# Nanobody design review: a Spartinivicinus DinB family protein

The target is a DinB family protein from Spartinivicinus.

Target sequence: MKATIQGSLAVLNQAFSLIQQLSIDDYQTPIAPLNSSIGQHIRHVLDHYAHLQHWEPGSVLDYDQRKRGTEIESNPAAALTQIVCLQEWLNRLLDLENQSMTLRSLVVDNPSPISCATSFQRELLFSASHAVHHYALISVILKLKKIPVDEAFGVAPATLEYQQQPLRKL

Starting nanobody: QVQLQESGGGLVQPGGSLRLSCAASGSPISLYSAGWYRQAPGKQREPVAISTRAGITDYAEPVKGRFTISRDNAQNKVYLQMNSLKPEDTAVYYCWLRRVNVLESSWGQGTQVTVSS

The predicted pose of the binder on its target:
Amino acid sequence: MKATIQGSLAVLNQAFSLIQQLSIDDYQTPIAPLNSSIGQHIRHVLDHYAHLQHWEPGSVLDYDQRKRGTEIESNPAAALTQIVCLQEWLNRLLDLENQSMTLRSLVVDNPSPISCATSFQRELLFSASHAVHHYALISVILKLKKIPVDEAFGVAPATLEYQQQPLRKL
Amino acid sequence: QVQLQESGGGLVQPGGSLRLSCAASGSPISLYSAGWYRQAPGKQREPVAISTRAGITDYAEPVKGRFTISRDNAQNKVYLQMNSLKPEDTAVYYCWLRRVNVLESSWGQGTQVTVSS
Repeated sequence: MKATIQGSLAVLNQAFSLIQQLSIDDYQTPIAPLNSSIGQHIRHVLDHYAHLQHWEPGSVLDYDQRKRGTEIESNPAAALTQIVCLQEWLNRLLDLENQSMTLRSLVVDNPSPISCATSFQRELLFSASHAVHHYALISVILKLKKIPVDEAFGVAPATLEYQQQPLRKL
Repeated sequence: QVQLQESGGGLVQPGGSLRLSCAASGSPISLYSAGWYRQAPGKQREPVAISTRAGITDYAEPVKGRFTISRDNAQNKVYLQMNSLKPEDTAVYYCWLRRVNVLESSWGQGTQVTVSS
């Protein structure tokens, strides 16, 4: 699982680097035509990881369960604290084996949730991909607000690893 | 690489105050988000206060209204003013800095705060 965890650490670091310089207004204020804020997208990314953080062996994973604390949407400092917390948690997992999990999800047209088999590593890969999706939307918001976008932002982990090869850094 | 040195810890009675200081060297703190973490015996390290690079702050719920983070970019220092101290605040307090485009945070060695009669 080490490489998958390192990918999520890098994805979370992109969010950290972006939001640490944002004003509250730039972070929390929605902008047309998307009608969403940077903070709303960050909360979705962090909540998705937090479901994995709070998962216990033998329990069911359910991303549809509501979380308390909307402060992450409105306060970039609260978001940075959560990112650091998630990254410290992920660093403690570097040497752990993959674990089987049950995912429960609501589907359209079915009032009863469904269950399917998954694994912790598979859910980490999904969480990183889900984050990159939200970063693409954040990049649109940044352009609409005329805020410069860091060239590393929204770059897939495999692309970042390729860019770090020694011959490319010379 | 930035190096951090905490000071200002000690023994204080409940209801008392302390001011922690973190001296940074090797890099300007204006390049960093800054914060304070604490670790009580037998517990995981937990966040106390954070100041973003833009100067926006947040606090852990148990310390809101009692603790204030601040920084002095000219002196390259980060502070934690701790008022109305409680026994539950007894911990080692760590200064923390992190800049853009690095995966690792910089940590101080910690300073002990003990709140006891």

Every structure and binding effect described here is computed, not measured.

## Polar contacts in CDR2 and CDR3

The first variant carries Thr57→His in the binder's CDR2, where the threonine backbone hydrogen-bonds to target Asn75. The mutation is predicted to leave binding essentially as is. His57 only grazes target Asn75 and Ala77, which suggests that the original bond contributes little. The starting design remains the parent, the best design so far and the basis of the next variant.

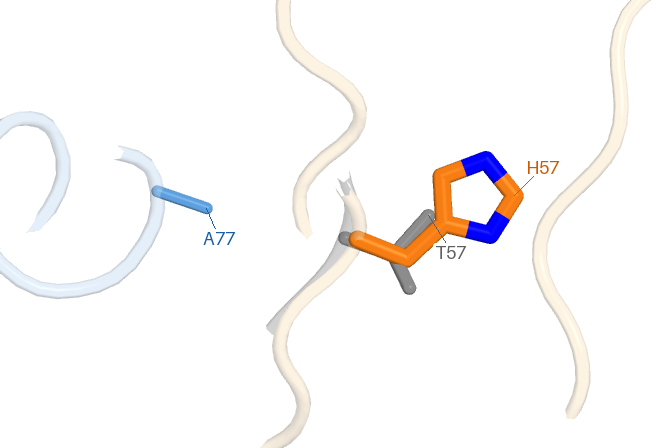
Thr57→His near target Ala77, with the old side chain gray, the new one orange and target residues blue. Throughout, dashed lines are the polar contacts of just the one model drawn; only those that persist from model to model count as bonds in the text.

Asp58→Glu in CDR2 comes with Val102→Asp in CDR3. Asp58 lies against target Ala77 and Ala78, near the like-charged Glu71, while the Val102 backbone bonds to target Asn13. With the parent as baseline, the pair lowers predicted affinity. Glu58 gains a hydrogen bond to target Asn75 but stays near Glu71, and Asp102 loses the backbone bond. That loss may outweigh the gain, and the pair is dropped.

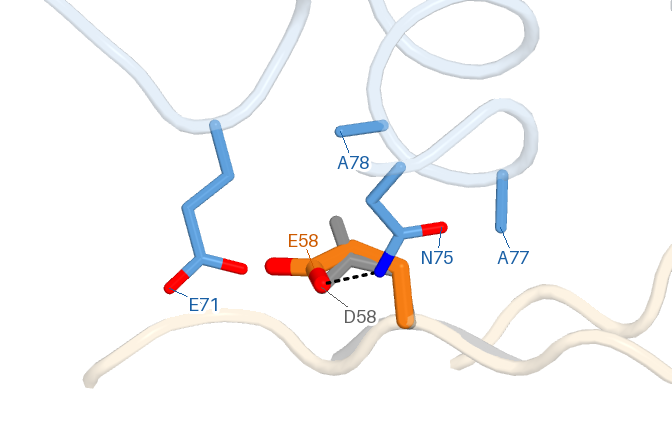
Asp58→Glu among target Glu71, Asn75, Ala77 and Ala78.

Arg98→Gln and Asn101→Ser both alter CDR3. Arg98 hydrogen-bonds to target Asn13 and Gln87 and rests on Phe16, and the Asn101 backbone bonds to target Ser17. The computed effect is unfavorable for binding. Gln98 keeps only the Phe16 contact, Ser101 has no stable partner, and CDR2 loses its hold on target Gln21. The shorter side chains probably cannot sustain the polar network, and neither is kept.

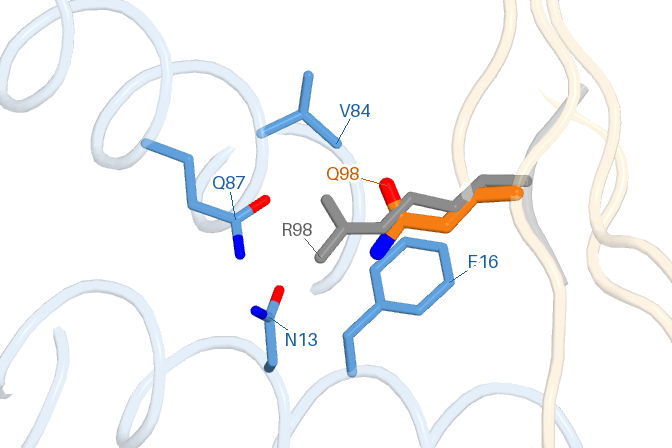
Arg98→Gln with target Asn13, Phe16, Val84 and Gln87.

## CDR1 and CDR3 along the target's Gln20 helix

Ser33→Gly removes a CDR1 side chain that hydrogen-bonds to target Gln20. Relative to the parent, the modelled interaction is stronger. Gly33 hardly meets Gln20, but binder Thr52 and the Arg53 backbone gain contacts with it, and the Asn101 side chain now bonds to target Ser17. Although some contact with target Leu80 and Gln21 is lost, removing the hydroxyl may let the loops settle more favorably. This variant becomes the parent.

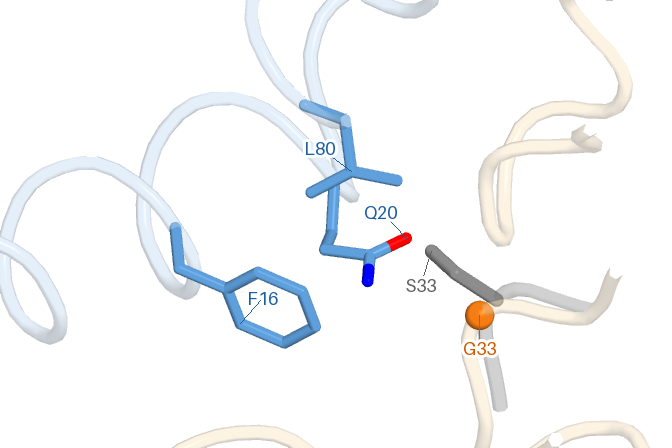
Ser33→Gly facing target Phe16, Gln20 and Leu80.

Asn101→Thr changes the CDR3 residue that now holds target Ser17 through both backbone and side chain. For binding, the variant is predicted to be far inferior to the parent and is discarded. It has no reliable placement on the target, so its contacts cannot be read. Threonine may be unable to reproduce the amide's hydrogen-bond geometry.

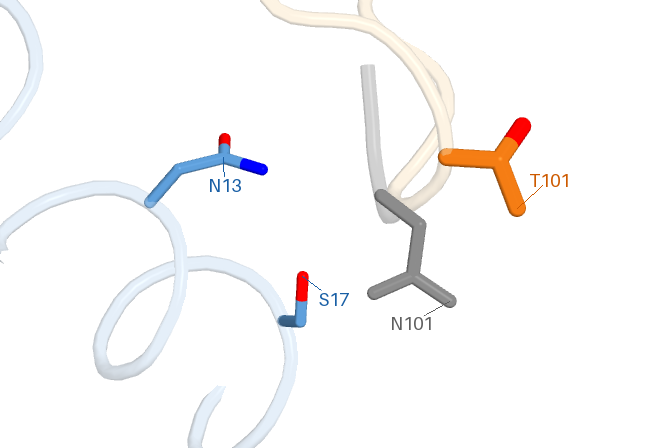
Asn101→Thr beside target Asn13 and Ser17.

Gly33→Ala adds a methyl where glycine just brushes target Gln20, and Ser105→Asp changes a CDR3 residue with no lasting target contact. Together they leave predicted binding about as is. Ala33 meets target Phe16 and bonds to Gln20 through its backbone, binder Asp58 gains a bond to target Thr81, and Asp105 stays unengaged. The added contacts bring no evident benefit, and the parent stands.

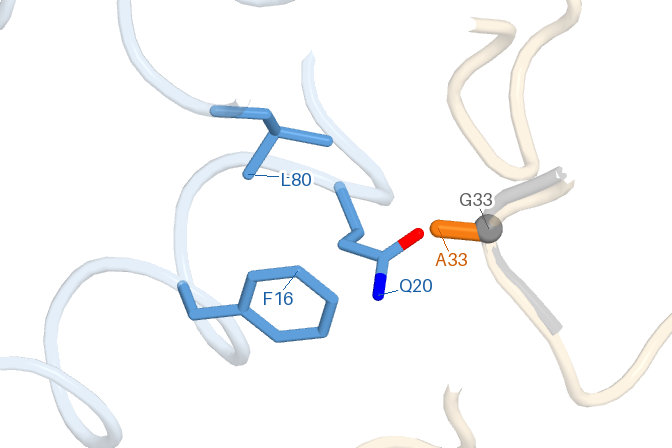
Gly33→Ala facing target Phe16, Gln20 and Leu80.

## The CDR2 face and its neighbors

Ala54→Arg in CDR2 is paired with Ser105→Asn. Ala54 shares a backbone-to-backbone hydrogen bond with target Gln20, while Ser105 has no steady partner. Against the parent, predicted affinity falls sharply. Arg54 lies along target Gln21, Leu22 and Ser23 and bonds to the Gln21 backbone. However, binder residues 53 and 54 lose their backbone pairing with target Gln20, and the Asn101 side chain releases target Ser17. These losses may explain the fall, though neither mutation is isolated. The pair is dropped.

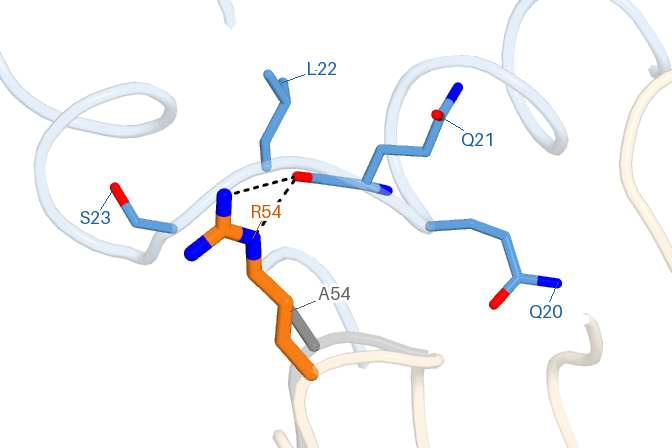
Ala54→Arg alongside target Gln20, Gln21, Leu22 and Ser23.

Ile50→Asn replaces a CDR2 side chain nestled against target Ala77 and Leu80. The computed effect is strongly unfavorable, and the parent is retained. No dependable complex emerges. A likely reason is that the amide must shed water to sit on this nonpolar patch, with no hydrogen bond in return.

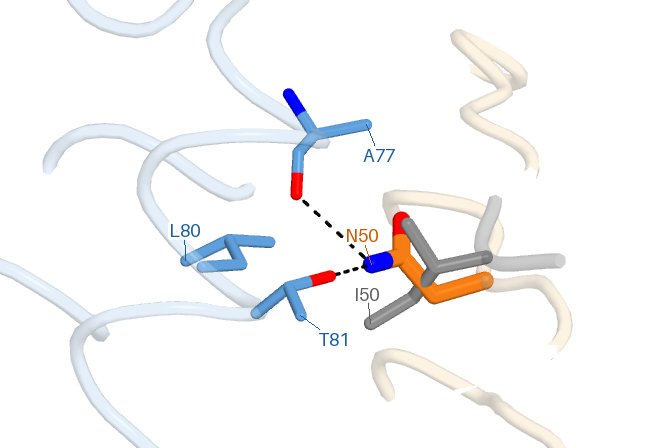
Ile50→Asn near target Ala77, Leu80 and Thr81.

The next variant combines Thr52→Val and Asp58→Phe in CDR2 with Leu103→Trp in CDR3. Thr52 touches target Gln20 and Ala77, Asp58 touches target Ala77 and Ala78, and Leu103 touches target Leu9 and Asn13. The modelled interaction is much weaker than the parent's, and the binding geometry is uncertain. The aromatic rings may crowd the interface, but the mutations cannot be judged separately. None is kept.

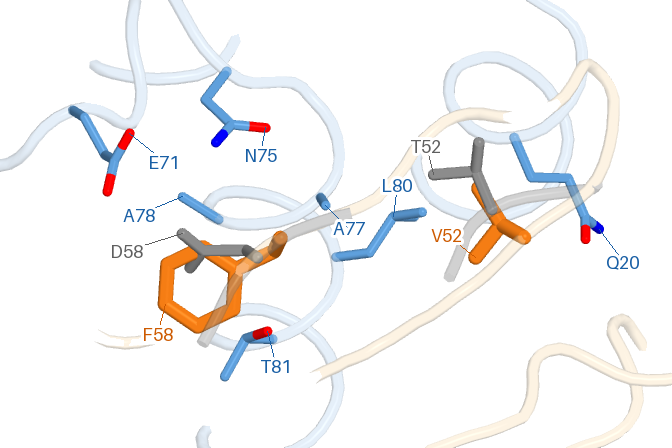
Asp58→Phe and Thr52→Val with target Gln20, Glu71, Ala77, Ala78 and Leu80.

Gly33→Ala and Ala54→Arg now come together, at positions that respectively skim target Gln20 and pair with its backbone. The resulting binder is expected to be superior to the parent, and replaces it. Ala33 lightly touches target Phe16, Gln20 and Leu80. Arg54 again spans target Gln21 to Ser23 at the expense of the backbone pairing, but this time binder Asn101 keeps its side-chain bond to target Ser17. The contrast with the earlier Arg54 variant suggests that the accompanying mutation matters greatly.

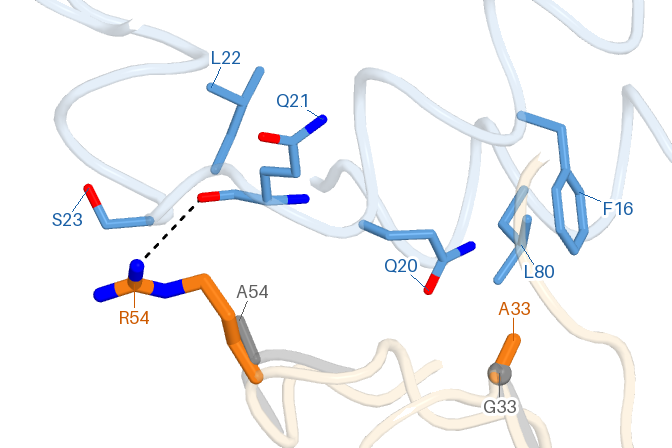
Ala54→Arg and Gly33→Ala with target Phe16, Gln20 to Ser23, and Leu80.

Thr52→Ile is combined with Asp58→Asn. Thr52 touches target Ala77, and Asp58, still close to target Glu71, now also bonds to target Thr81. Predicted binding is essentially unchanged, so the parent stays. Ile52 adds contacts with target Gln20, Pro76 and Leu80, and Asn58 keeps the Thr81 bond without the charge repulsion. These gains may be offset as binder Ile50 loses target Ala77 and binder Arg53 loses target Gln20.

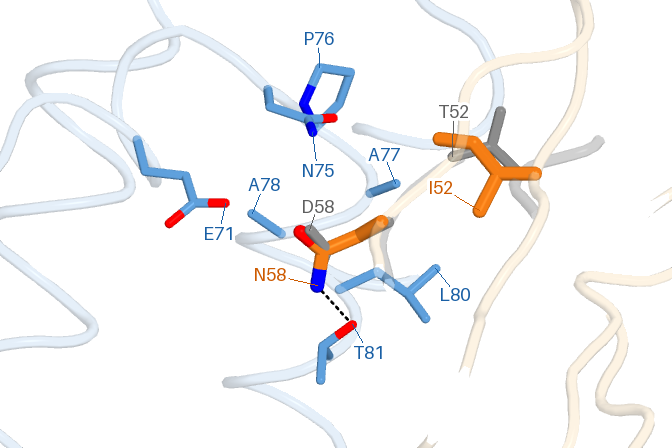
Asp58→Asn and Thr52→Ile with target Glu71, Pro76, Ala77, Leu80 and Thr81.

Asp58→Gly removes the side chain that meets target Ala77, Ala78 and Thr81, while Arg98→Leu replaces the one engaging target Asn13, Phe16 and Gln87. Computed affinity drops far below the parent's, and the variant is set aside. No trustworthy pose results. Neither replacement can form side-chain hydrogen bonds, which plausibly loosens both loops at once.

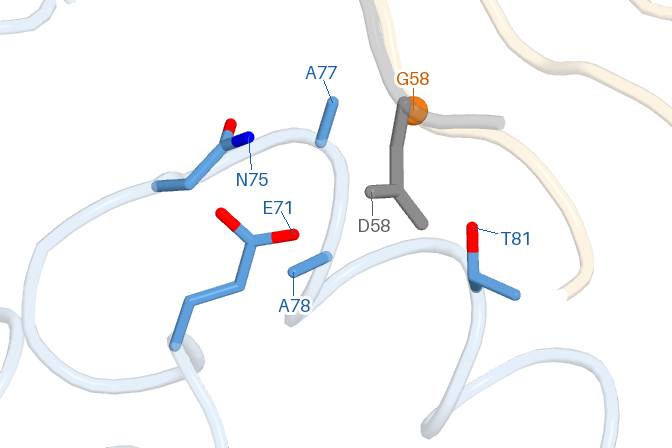
Asp58→Gly near target Glu71, Ala77, Ala78 and Thr81.

Ile56→Ser changes a CDR2 residue lying against target Ser23, Ile24 and Pro76. The predicted effect is neutral. Ser56 still touches target Ile24 and Pro76, and it hydrogen-bonds to Asn75 and the Ala77 backbone. Polar contacts apparently compensate for the lost packing. The parent keeps Ile56.

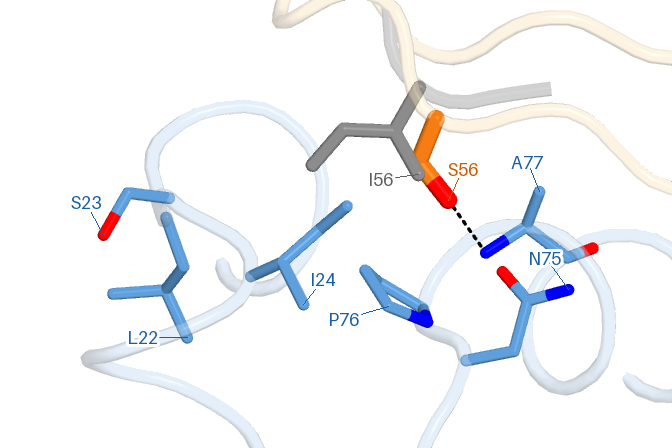
Ile56→Ser among target Ser23, Ile24, Asn75, Pro76 and Ala77.

## CDR2 and CDR3 across the target helices

Thr52→Asp, Arg98→Ser and Arg99→Tyr are made together. Thr52 rests on target Ala77, Arg98 bridges target Asn13 and Gln87, and Arg99 only grazes target Phe16. Relative to the parent, the predicted interaction is far weaker, with no well-defined complex. A carboxylate beside a nonpolar surface and the loss of Arg98's bonds are both plausible causes. All three mutations are discarded.

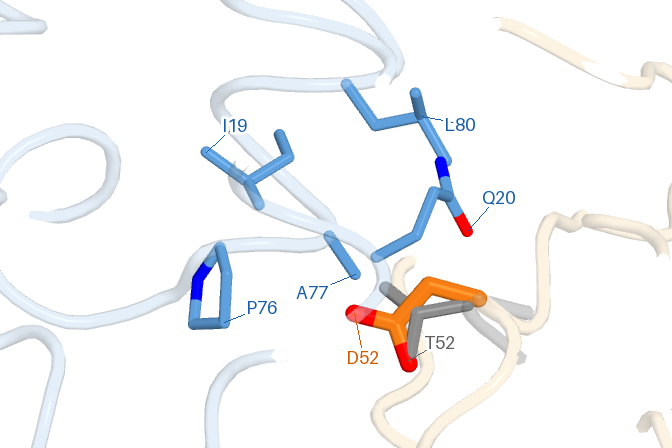
Thr52→Asp, with the variant laid onto the earlier design's pose, near target Gln20, Pro76, Ala77 and Leu80.

Asn101→Phe exchanges the amide that bonds to target Ser17 for an aromatic ring. This binder is predicted to be much inferior to the parent and is not kept. Phe101 retains the backbone bond and leans on Ser17, but cannot make the side-chain bond. Together with the threonine variant, this points to a specific need for asparagine's shape and polarity.

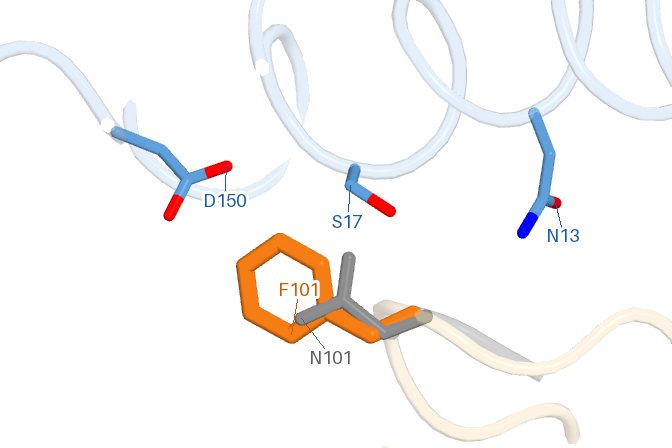
Asn101→Phe with target Asn13, Ser17 and Asp150.

Thr52→Tyr and Arg53→Ile change adjacent CDR2 residues. Thr52 touches target Ala77, while Arg53 lies against target Gln20 and bonds to it through the backbone. The pair greatly weakens predicted binding and is dropped. Tyr52 reaches target Phe16, Leu80 and Thr81, but Ile53 nearly leaves Gln20, and binder Ile50 loses target Ala77 and Leu80. The tyrosine may win its contacts by displacing more useful ones.

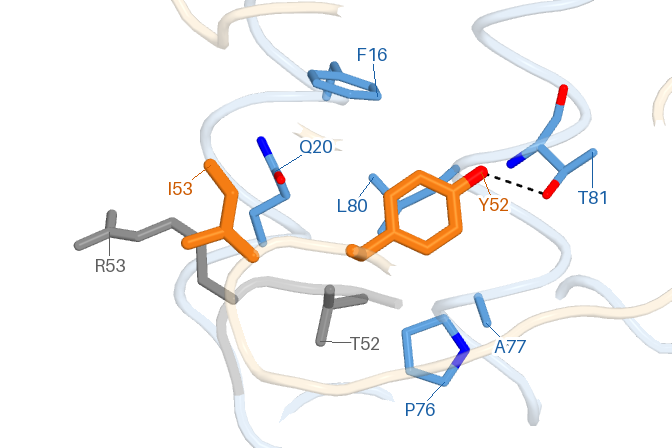
Thr52→Tyr and Arg53→Ile with target Phe16, Gln20, Ala77, Leu80 and Thr81.

Another variant joins Arg53→Asp, Ile56→Val and Leu103→Arg. Arg53 engages target Gln20, Ile56 covers target Ser23, Ile24 and Pro76, and Leu103 sits on target Leu9 and Asn13. Modelled affinity is far below that of the parent, which stands. Asp53 still engages Gln20, but Val56 loses Ser23 and Arg103 only skims target Ala10 and Asn13. Binder Val102 also loses its bond to target Asn13, so the charge at 103 may unseat this end of CDR3, although the other mutations could contribute.

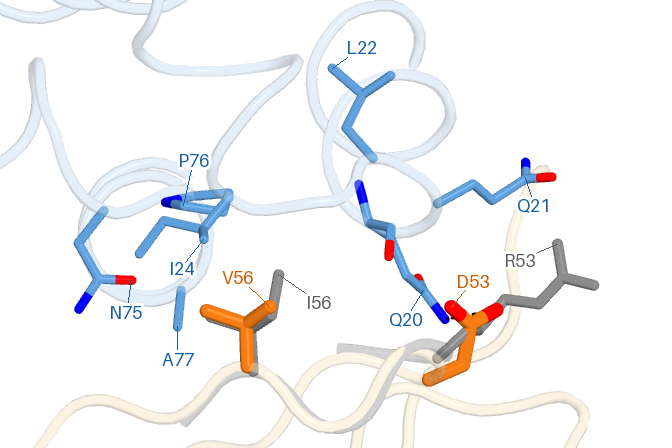
Ile56→Val and Arg53→Asp with target Gln20, Gln21, Ile24 and Pro76.

Ile50→Phe comes with Arg54→Gln and Val102→Thr. Ile50 touches target Ala77 and Leu80, Arg54 runs along target Gln21 to Ser23, and the Val102 backbone bonds to target Asn13. The computed effect is favorable, and this variant becomes the parent. Phe50 covers target Leu80, Thr81 and Val84, Gln54 touches only target Gln21, and Thr102 preserves the backbone bond. Binder Ala33 now packs against target Phe16 and Leu80, and framework Tyr37 bonds to target Glu88. Fuller nonpolar packing is a reasonable explanation, but no mutation can be credited alone.

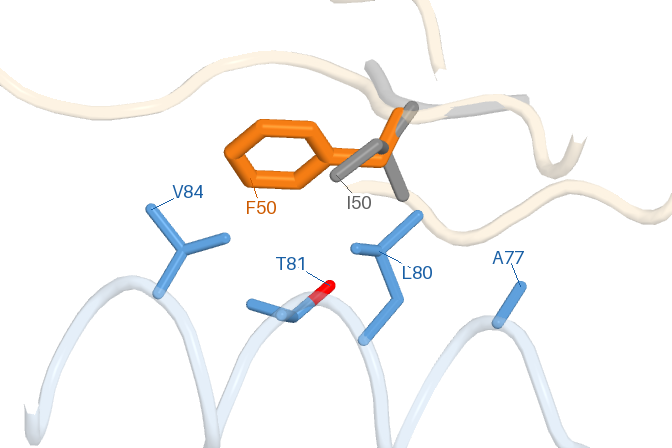
Ile50→Phe against target Ala77, Leu80, Thr81 and Val84.

## The whole interface

The best design carries Ser33→Ala, Ile50→Phe, Ala54→Gln and Val102→Thr relative to the start, and is predicted to bind far better, with a confidently modelled interface.

Final nanobody: QVQLQESGGGLVQPGGSLRLSCAASGSPISLYAAGWYRQAPGKQREPVAFSTRQGITDYAEPVKGRFTISRDNAQNKVYLQMNSLKPEDTAVYYCWLRRVNTLESSWGQGTQVTVSS

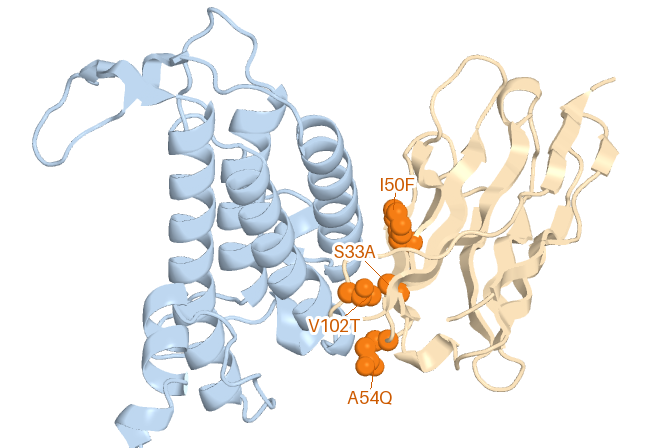
The final complex, with the target pale blue, the binder pale orange and side chains that differ from the start as orange spheres.

The predictions favor a binder that covers target Phe16, Leu80 and Val84 with nonpolar side chains. Phe50, Ala33 and the never-varied Trp96 do so here. Position 50 appears to need a sizeable hydrophobic residue, and position 33 a very small one, glycine or alanine.

In CDR3, the predictions most clearly favor Asn101 opposite target Ser17, since threonine and phenylalanine each cost a great deal on their own. They also favor keeping Arg98 against target Phe16 and Gln87, and Leu103 against target Leu9 and Asn13, though that evidence comes only from combined mutations.

Parts of CDR2 look more permissive. Ser56, His57 and the Ile52 and Asn58 pair leave predicted binding about level, and both arginine and glutamine at 54 appear in improved variants. The predictions argue against asparagine at 50 and, less directly, against a charged or aromatic residue at 52 or a charge at 102 or 103. New contacts often fail to improve predicted binding when existing ones are given up to make them.